Design review of a minibinder against D-glycero-beta-D-manno-heptose 1-phosphate adenylyltransferase

The target is D-glycero-beta-D-manno-heptose 1-phosphate adenylyltransferase from Selenomonadaceae.

Target sequence: MIVDVNDIEKFCEILHHSGKSIALTNGSFDLVHSGHVNYLNEAKKMADYLIVGVNSDKSVKQYKSDKRPIIPQNQRAFLIDNLKSVDYVVIFEETTADKLIEKVKPDFYIKGGDYTEETLPETATVKKFGGKIKFIKMTEGCSTTNIINKILDIYAK

Starting binder sequence: QDEELRRLRRQQRRSFRRFLEKLDRYEEAVENGASDDVIRESFRELMESFEEAERSRRRVRSR

Every structure and binding effect described here is predicted by computation, not measured.

The first mutant is L46Y, in the binder's second helix, where Leu46 only grazes target Ile14. In silico it greatly underperforms the starting design, which remains the incumbent. It cannot be placed on the target with confidence, so its contacts are unknown. One possibility is that this position lacks room for an aromatic ring.

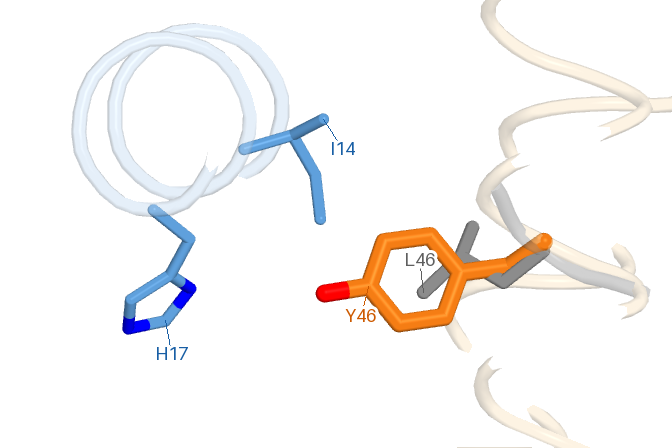
L46Y near target Ile14 and His17, with the old side chain in gray, the new one in orange and target residues in blue. Here and below, any dashes link polar atoms that lie close in one sampled model; the text counts only contacts that most of the models share.

R13K shortens a positive side chain in the binder's first helix that rests against target Met1. The mutant performs on a par with the incumbent and is not kept. The lysine hardly reaches Met1, which suggests that this particular contact contributes little.

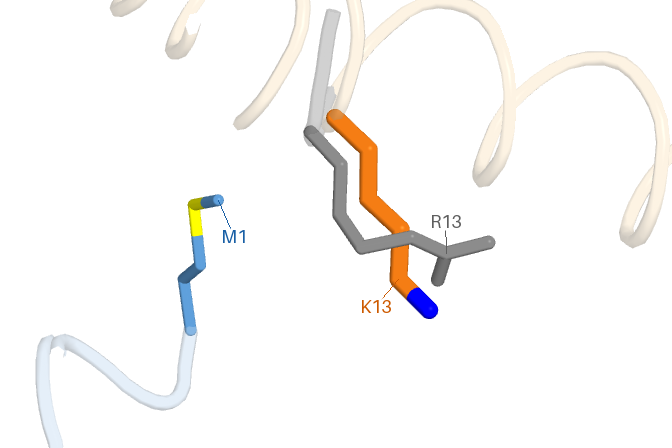
R13K beside target Met1.

F16I+L46W alters both helices. Binder Phe16 lies against target Met1, Val3 and Phe11, while binder Leu46 brushes target Ile14. The pair underperforms by a wide margin, and no reliable complex emerges. Isoleucine may cover the hydrophobic patch less well than a ring, or tryptophan may crowd its neighbours; the effects cannot be separated.

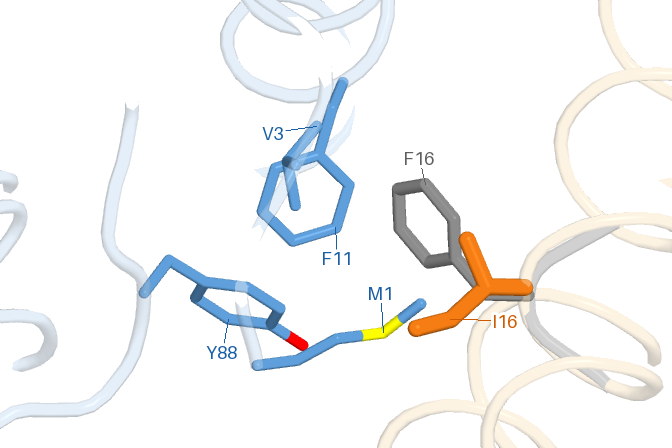
F16I laid onto the incumbent's pose, with target Met1, Val3, Phe11 and Tyr88.

In R9H+F50Q, the residues replaced are binder Arg9, which hydrogen-bonds to target Asn82, and binder Phe50, which sits on target Phe11, Ile14 and Leu15. This mutant underperforms heavily in silico, and its position on the target is uncertain. A polar amide is probably a poor partner for that nonpolar helix face, though losing the arginine could also matter.

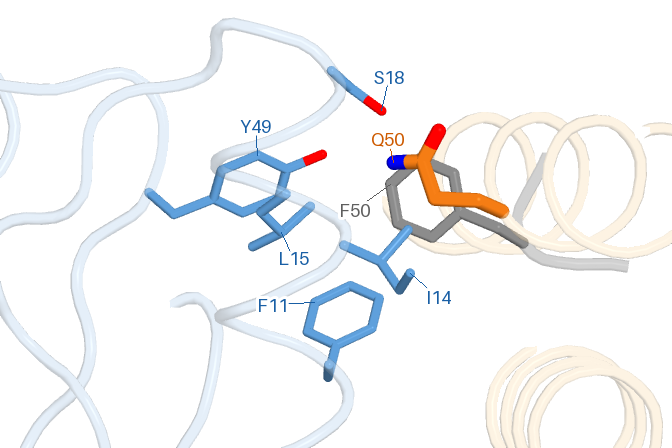
F50Q among target Phe11, Ile14, Leu15, Ser18 and Tyr49.

F16S+D24L replaces the binder ring that covers target Met1, Val3 and Phe11, along with an aspartate in marginal contact with target Lys10. The result greatly underperforms the incumbent and has no dependable binding geometry. Serine offers almost no hydrophobic surface. Both mutants lacking binder Phe16 fare badly, hinting that the ring matters, but each carries a second change.

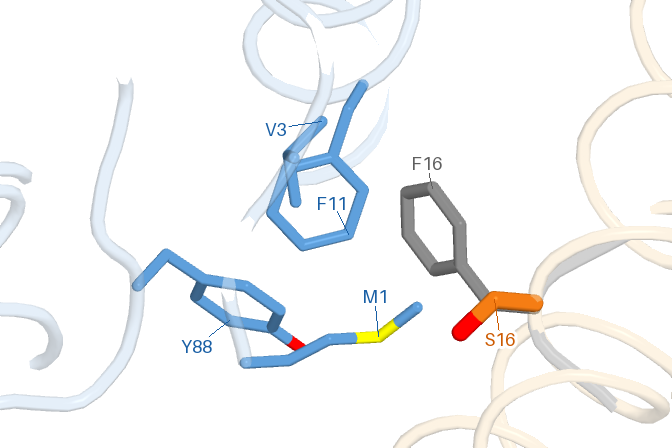
F16S overlaid on the incumbent's pose, near target Met1, Val3, Phe11 and Tyr88.

L23E puts an acid where binder Leu23 leans on target Lys10. In silico the mutant is level with the incumbent, so leucine stays. The glutamate keeps the packing and adds a salt bridge to Lys10, and binder Phe16 reaches target Tyr88. However, binder Glu27 stops packing against that lysine, and binder Glu54 loses its hydrogen bond to that tyrosine. The gains and losses may simply cancel.

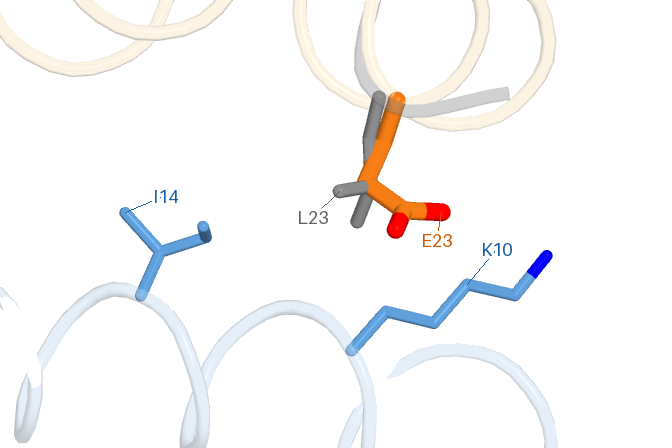
L23E with target Lys10 and Ile14.

Next comes L20H+R61N. Binder Leu20 contacts target Asp7. Binder Arg61 forms a salt bridge with target Asp87 and a hydrogen bond to the backbone of target Lys84, while lying near the positive charge of target Lys44. The mutant underperforms, and its placement is too uncertain to read contacts from. Asparagine may be too short to reach the target loop, or histidine may pack less well than leucine.

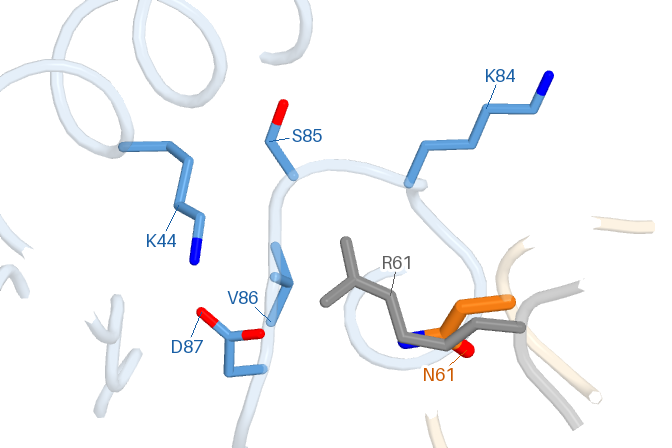
R61N near target Lys44 and the loop from Lys84 to Asp87.

F19Y+L23M makes conservative changes a helical turn apart. Binder Phe19 rests on target Phe11 and Ile14, and binder Leu23 on target Lys10. The combination underperforms severely in silico, yielding no trustworthy complex. Burying a tyrosine hydroxyl against nonpolar side chains could be costly, although the methionine cannot be ruled out.

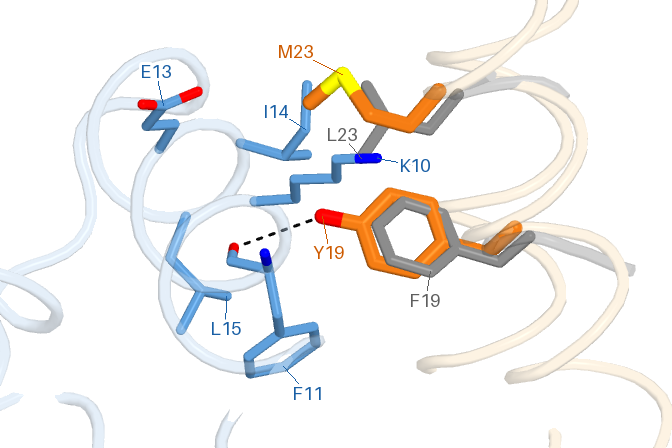
F19Y+L23M facing target Lys10, Phe11, Glu13, Ile14 and Leu15.

F50A trims to a methyl group the binder side chain that meets target Phe11, Ile14 and Leu15. It underperforms the incumbent and leaves the binding mode unresolved. Because the change is made alone, it shows that binder Phe50 matters to the predicted binding, presumably by covering hydrophobic surface that alanine cannot reach.

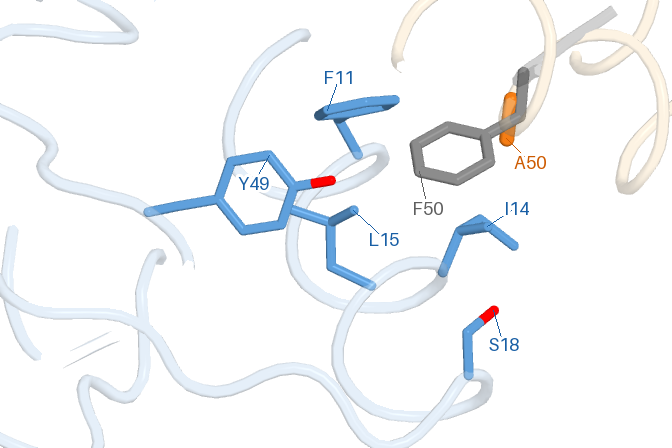
F50A opposite target Phe11, Ile14, Leu15, Ser18 and Tyr49.

F50E+R57Y swaps that same ring for an acid and also replaces binder Arg57. The arginine lies against target Asp87 and Tyr88, forming a salt bridge with the former and a hydrogen bond with the latter. In silico the mutant underperforms by far, with no well-defined pose. A charge on the hydrophobic patch is a likely cause, perhaps compounded by removal of the salt bridge.

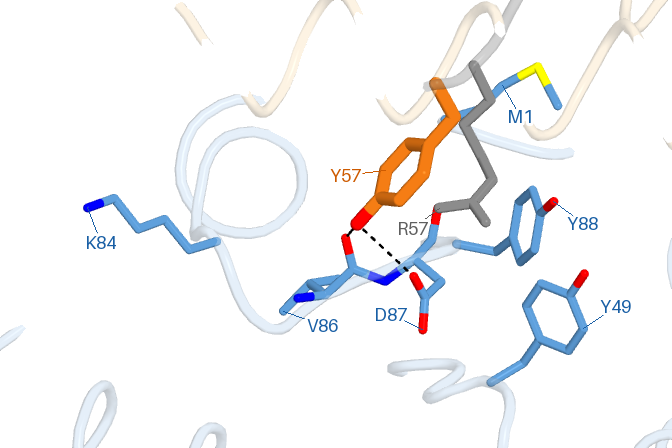
R57Y with target Met1, Tyr49, Lys84, Val86, Asp87 and Tyr88.

L46P+R61Y changes the binder leucine that skims target Ile14 and the binder arginine that engages target Lys84 and Asp87. It greatly underperforms, and the chains find no convincing arrangement. Proline lacks a backbone amide hydrogen and probably disrupts the second helix, while tyrosine cannot supply the arginine's charge. Either could contribute.

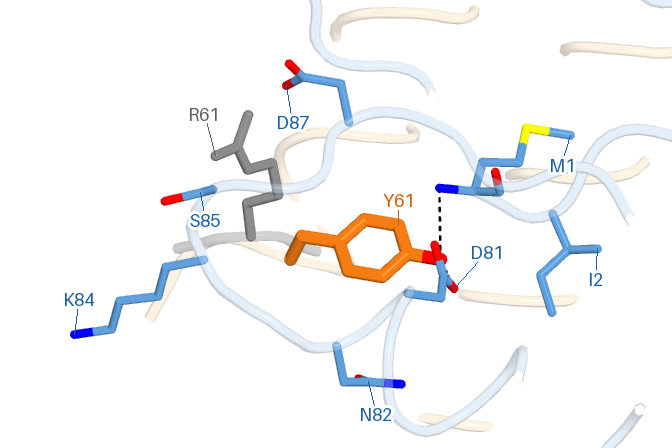
R61Y near target Met1, Ile2, Asp81, Asn82, Lys84, Ser85 and Asp87.

A53V+R57H enlarges binder Ala53, which has no consistent target contact, and replaces binder Arg57 at target Asp87 and Tyr88. The mutant outperforms the incumbent by a wide margin in silico, and both changes are carried forward. Binder Val53 now reaches target Phe11. Binder His57 packs against the same residues as the arginine, with a hydrogen bond to Asp87 in place of the salt bridge and none to Tyr88. Binder Glu54 gives up its packing against target Tyr49 and its hydrogen bond to target Tyr88. Valine plausibly extends the hydrophobic core while histidine provides a less flexible polar contact, but neither can be credited alone.

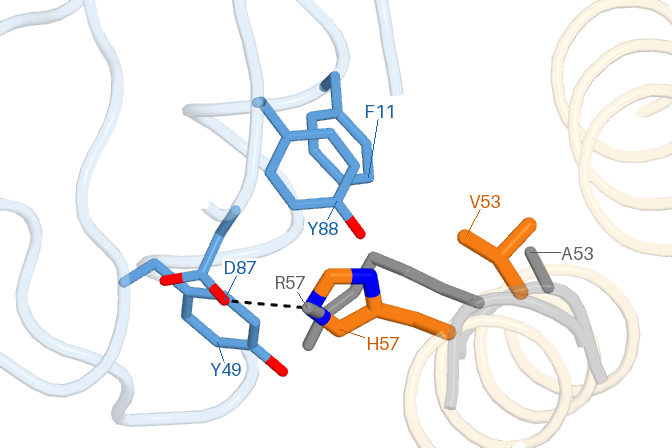
A53V+R57H with target Phe11, Tyr49, Asp87 and Tyr88.

R59A removes a long, charged side chain that has no lasting contact with the target. The mutant roughly matches the incumbent, and the arginine is retained. Alanine makes no steady contact either, so this part of the second helix appears to lie outside the interface.

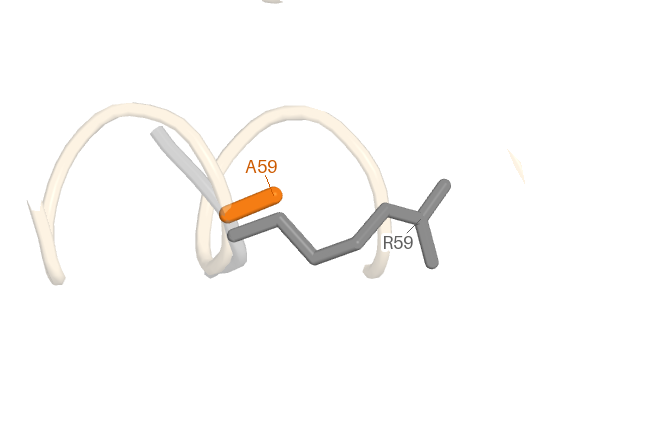
R59A, with no target residue close enough to draw.

H57M replaces the binder histidine that hydrogen-bonds to target Asp87 and lies against both it and target Tyr88. In silico this change underperforms sharply. Methionine preserves the packing but not the hydrogen bond. Elsewhere, binder Asp24 gains a salt bridge to target Lys10 and binder Arg61 a hydrogen bond to the backbone of target Val86, while binder Glu27 and Met47 lose their packing against target Lys10 and His17, respectively. The likely lesson is that a side chain covering Asp87 should also offer it a polar partner.

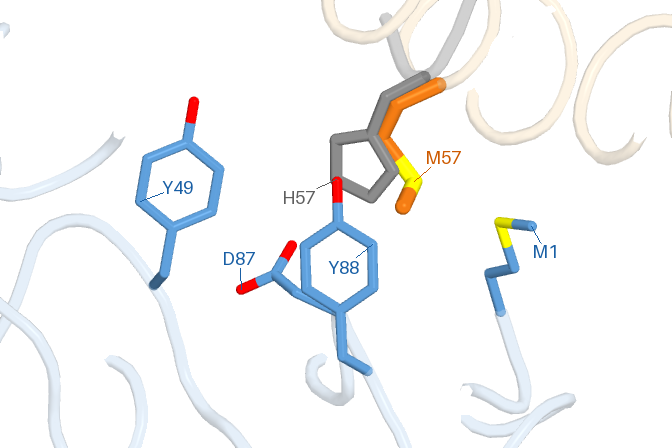
H57M among target Met1, Tyr49, Asp87 and Tyr88.

R61K keeps the positive charge where binder Arg61 pairs with target Asp87, bonds to the backbone of target Lys84 and sits near target Lys44. The mutant outperforms the incumbent and takes its place. Binder Lys61 trades those contacts for hydrogen bonds to the backbone of target Asp81, Leu83 and Val86. Its compact ammonium group seems to suit the carbonyl oxygens gathered where a target helix ends, and less repulsion from Lys44 may help.

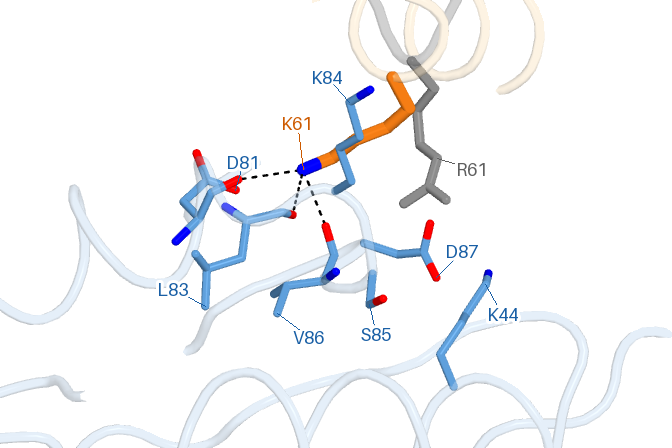
R61K with target Lys44, Asp81 and the loop from Leu83 to Asp87.

L23Y introduces an aromatic ring where binder Leu23 packs against target Lys10. It outperforms in silico and becomes the incumbent. Binder Tyr23 spans target Lys10, Glu13 and Ile14 and hydrogen-bonds to Glu13. Binder Phe19 and Leu20 also settle against target Lys10, and binder Arg13 against target Met1, although binder Glu27 loses its salt bridge to that lysine. Tyrosine probably suits this border of the hydrophobic patch because its ring covers nonpolar atoms while its hydroxyl meets an acid.

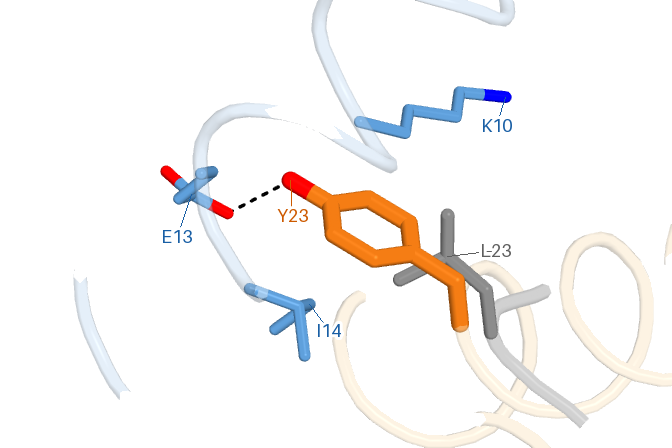
L23Y alongside target Lys10, Glu13 and Ile14.

R9Y+F19D alters the first helix. In the incumbent, binder Arg9 forms a salt bridge with target Asp81 and a hydrogen bond with target Asn82, and binder Phe19 covers target Lys10, Phe11 and Ile14. The mutant underperforms and is set aside. The tyrosine only brushes Asn82, and the aspartate retains just Ile14. Binder Arg13, Leu20 and Leu46 pick up contacts with the target's Ile2 backbone, Phe11 and Ile14, respectively, while binder Met47 leaves Ile14. These shifts apparently do not repay the lost ring and polar bonds, whose separate costs are unknown.

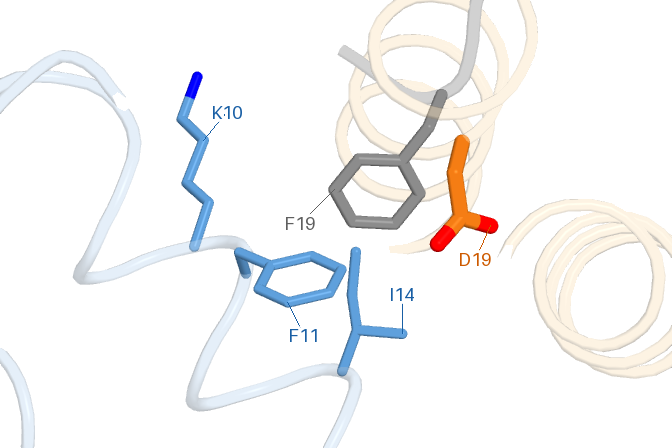
F19D facing target Lys10, Phe11 and Ile14.

H57Y puts a larger ring where binder His57 hydrogen-bonds to target Asp87 and packs against it and target Tyr88. The mutant underperforms in silico, so histidine stays. Tyrosine keeps both the bond and the packing with Asp87 but loses Tyr88. Taken with the larger drop for methionine, this suggests that the position needs both interactions, with the hydrogen bond perhaps weighing more.

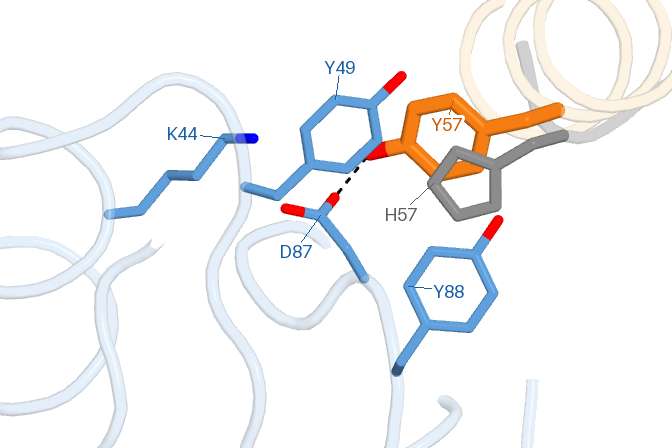
H57Y near target Lys44, Tyr49, Asp87 and Tyr88.

The best design overall carries L23Y+A53V+R57H+R61K. It greatly outperforms the starting design in silico, and its interface is predicted with confidence.

Final binder sequence: QDEELRRLRRQQRRSFRRFLEKYDRYEEAVENGASDDVIRESFRELMESFEEVERSHRRVKSR

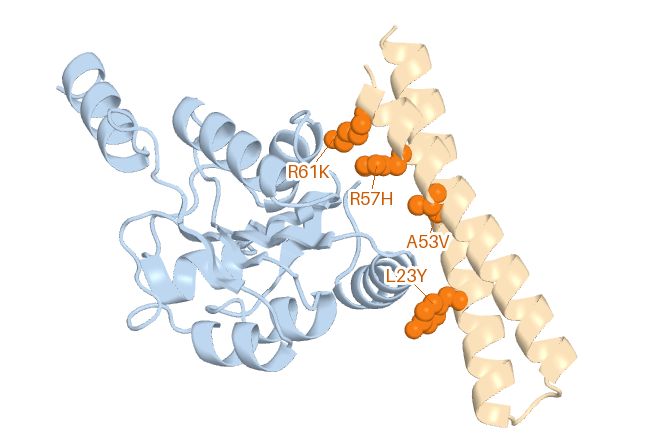
The whole final complex, with the target in pale blue, the binder in pale orange and the side chains that differ from the start as orange spheres.

The predictions favor a binder that covers target Phe11 and Ile14 with nonpolar side chains. Binder Phe16, Phe19, Met47, Phe50 and Val53 form this core, which extends to target Met1 and Val3 on one side and to target Leu15, His17 and Ser18 on the other. The case for a large hydrophobic residue is most direct at binder position 50. Support for phenylalanine at 16 and 19 and valine at 53 comes from their contacts and from paired changes.

Around the core, the predictions favor side chains that fit closely and donate hydrogen bonds. These are tyrosine at binder position 23 for target Glu13, histidine at 57 to bond with target Asp87 while resting on target Tyr88, and lysine at 61 for the backbone of target Asp81, Leu83 and Val86. Binder Arg9, Asp24 and Glu54 add polar contacts that are not tested individually. Salt bridges alone are a poor guide to predicted binding: adding one at position 23 makes no clear difference, and each adopted mutant gives one up.

The changes to avoid, on these predictions, are small or polar residues at binder position 50 and methionine or tyrosine in place of His57. With less certainty, since the evidence comes from paired changes, the same goes for replacing binder Phe16 or Phe19 and for putting a bulky aromatic residue or proline at binder position 46.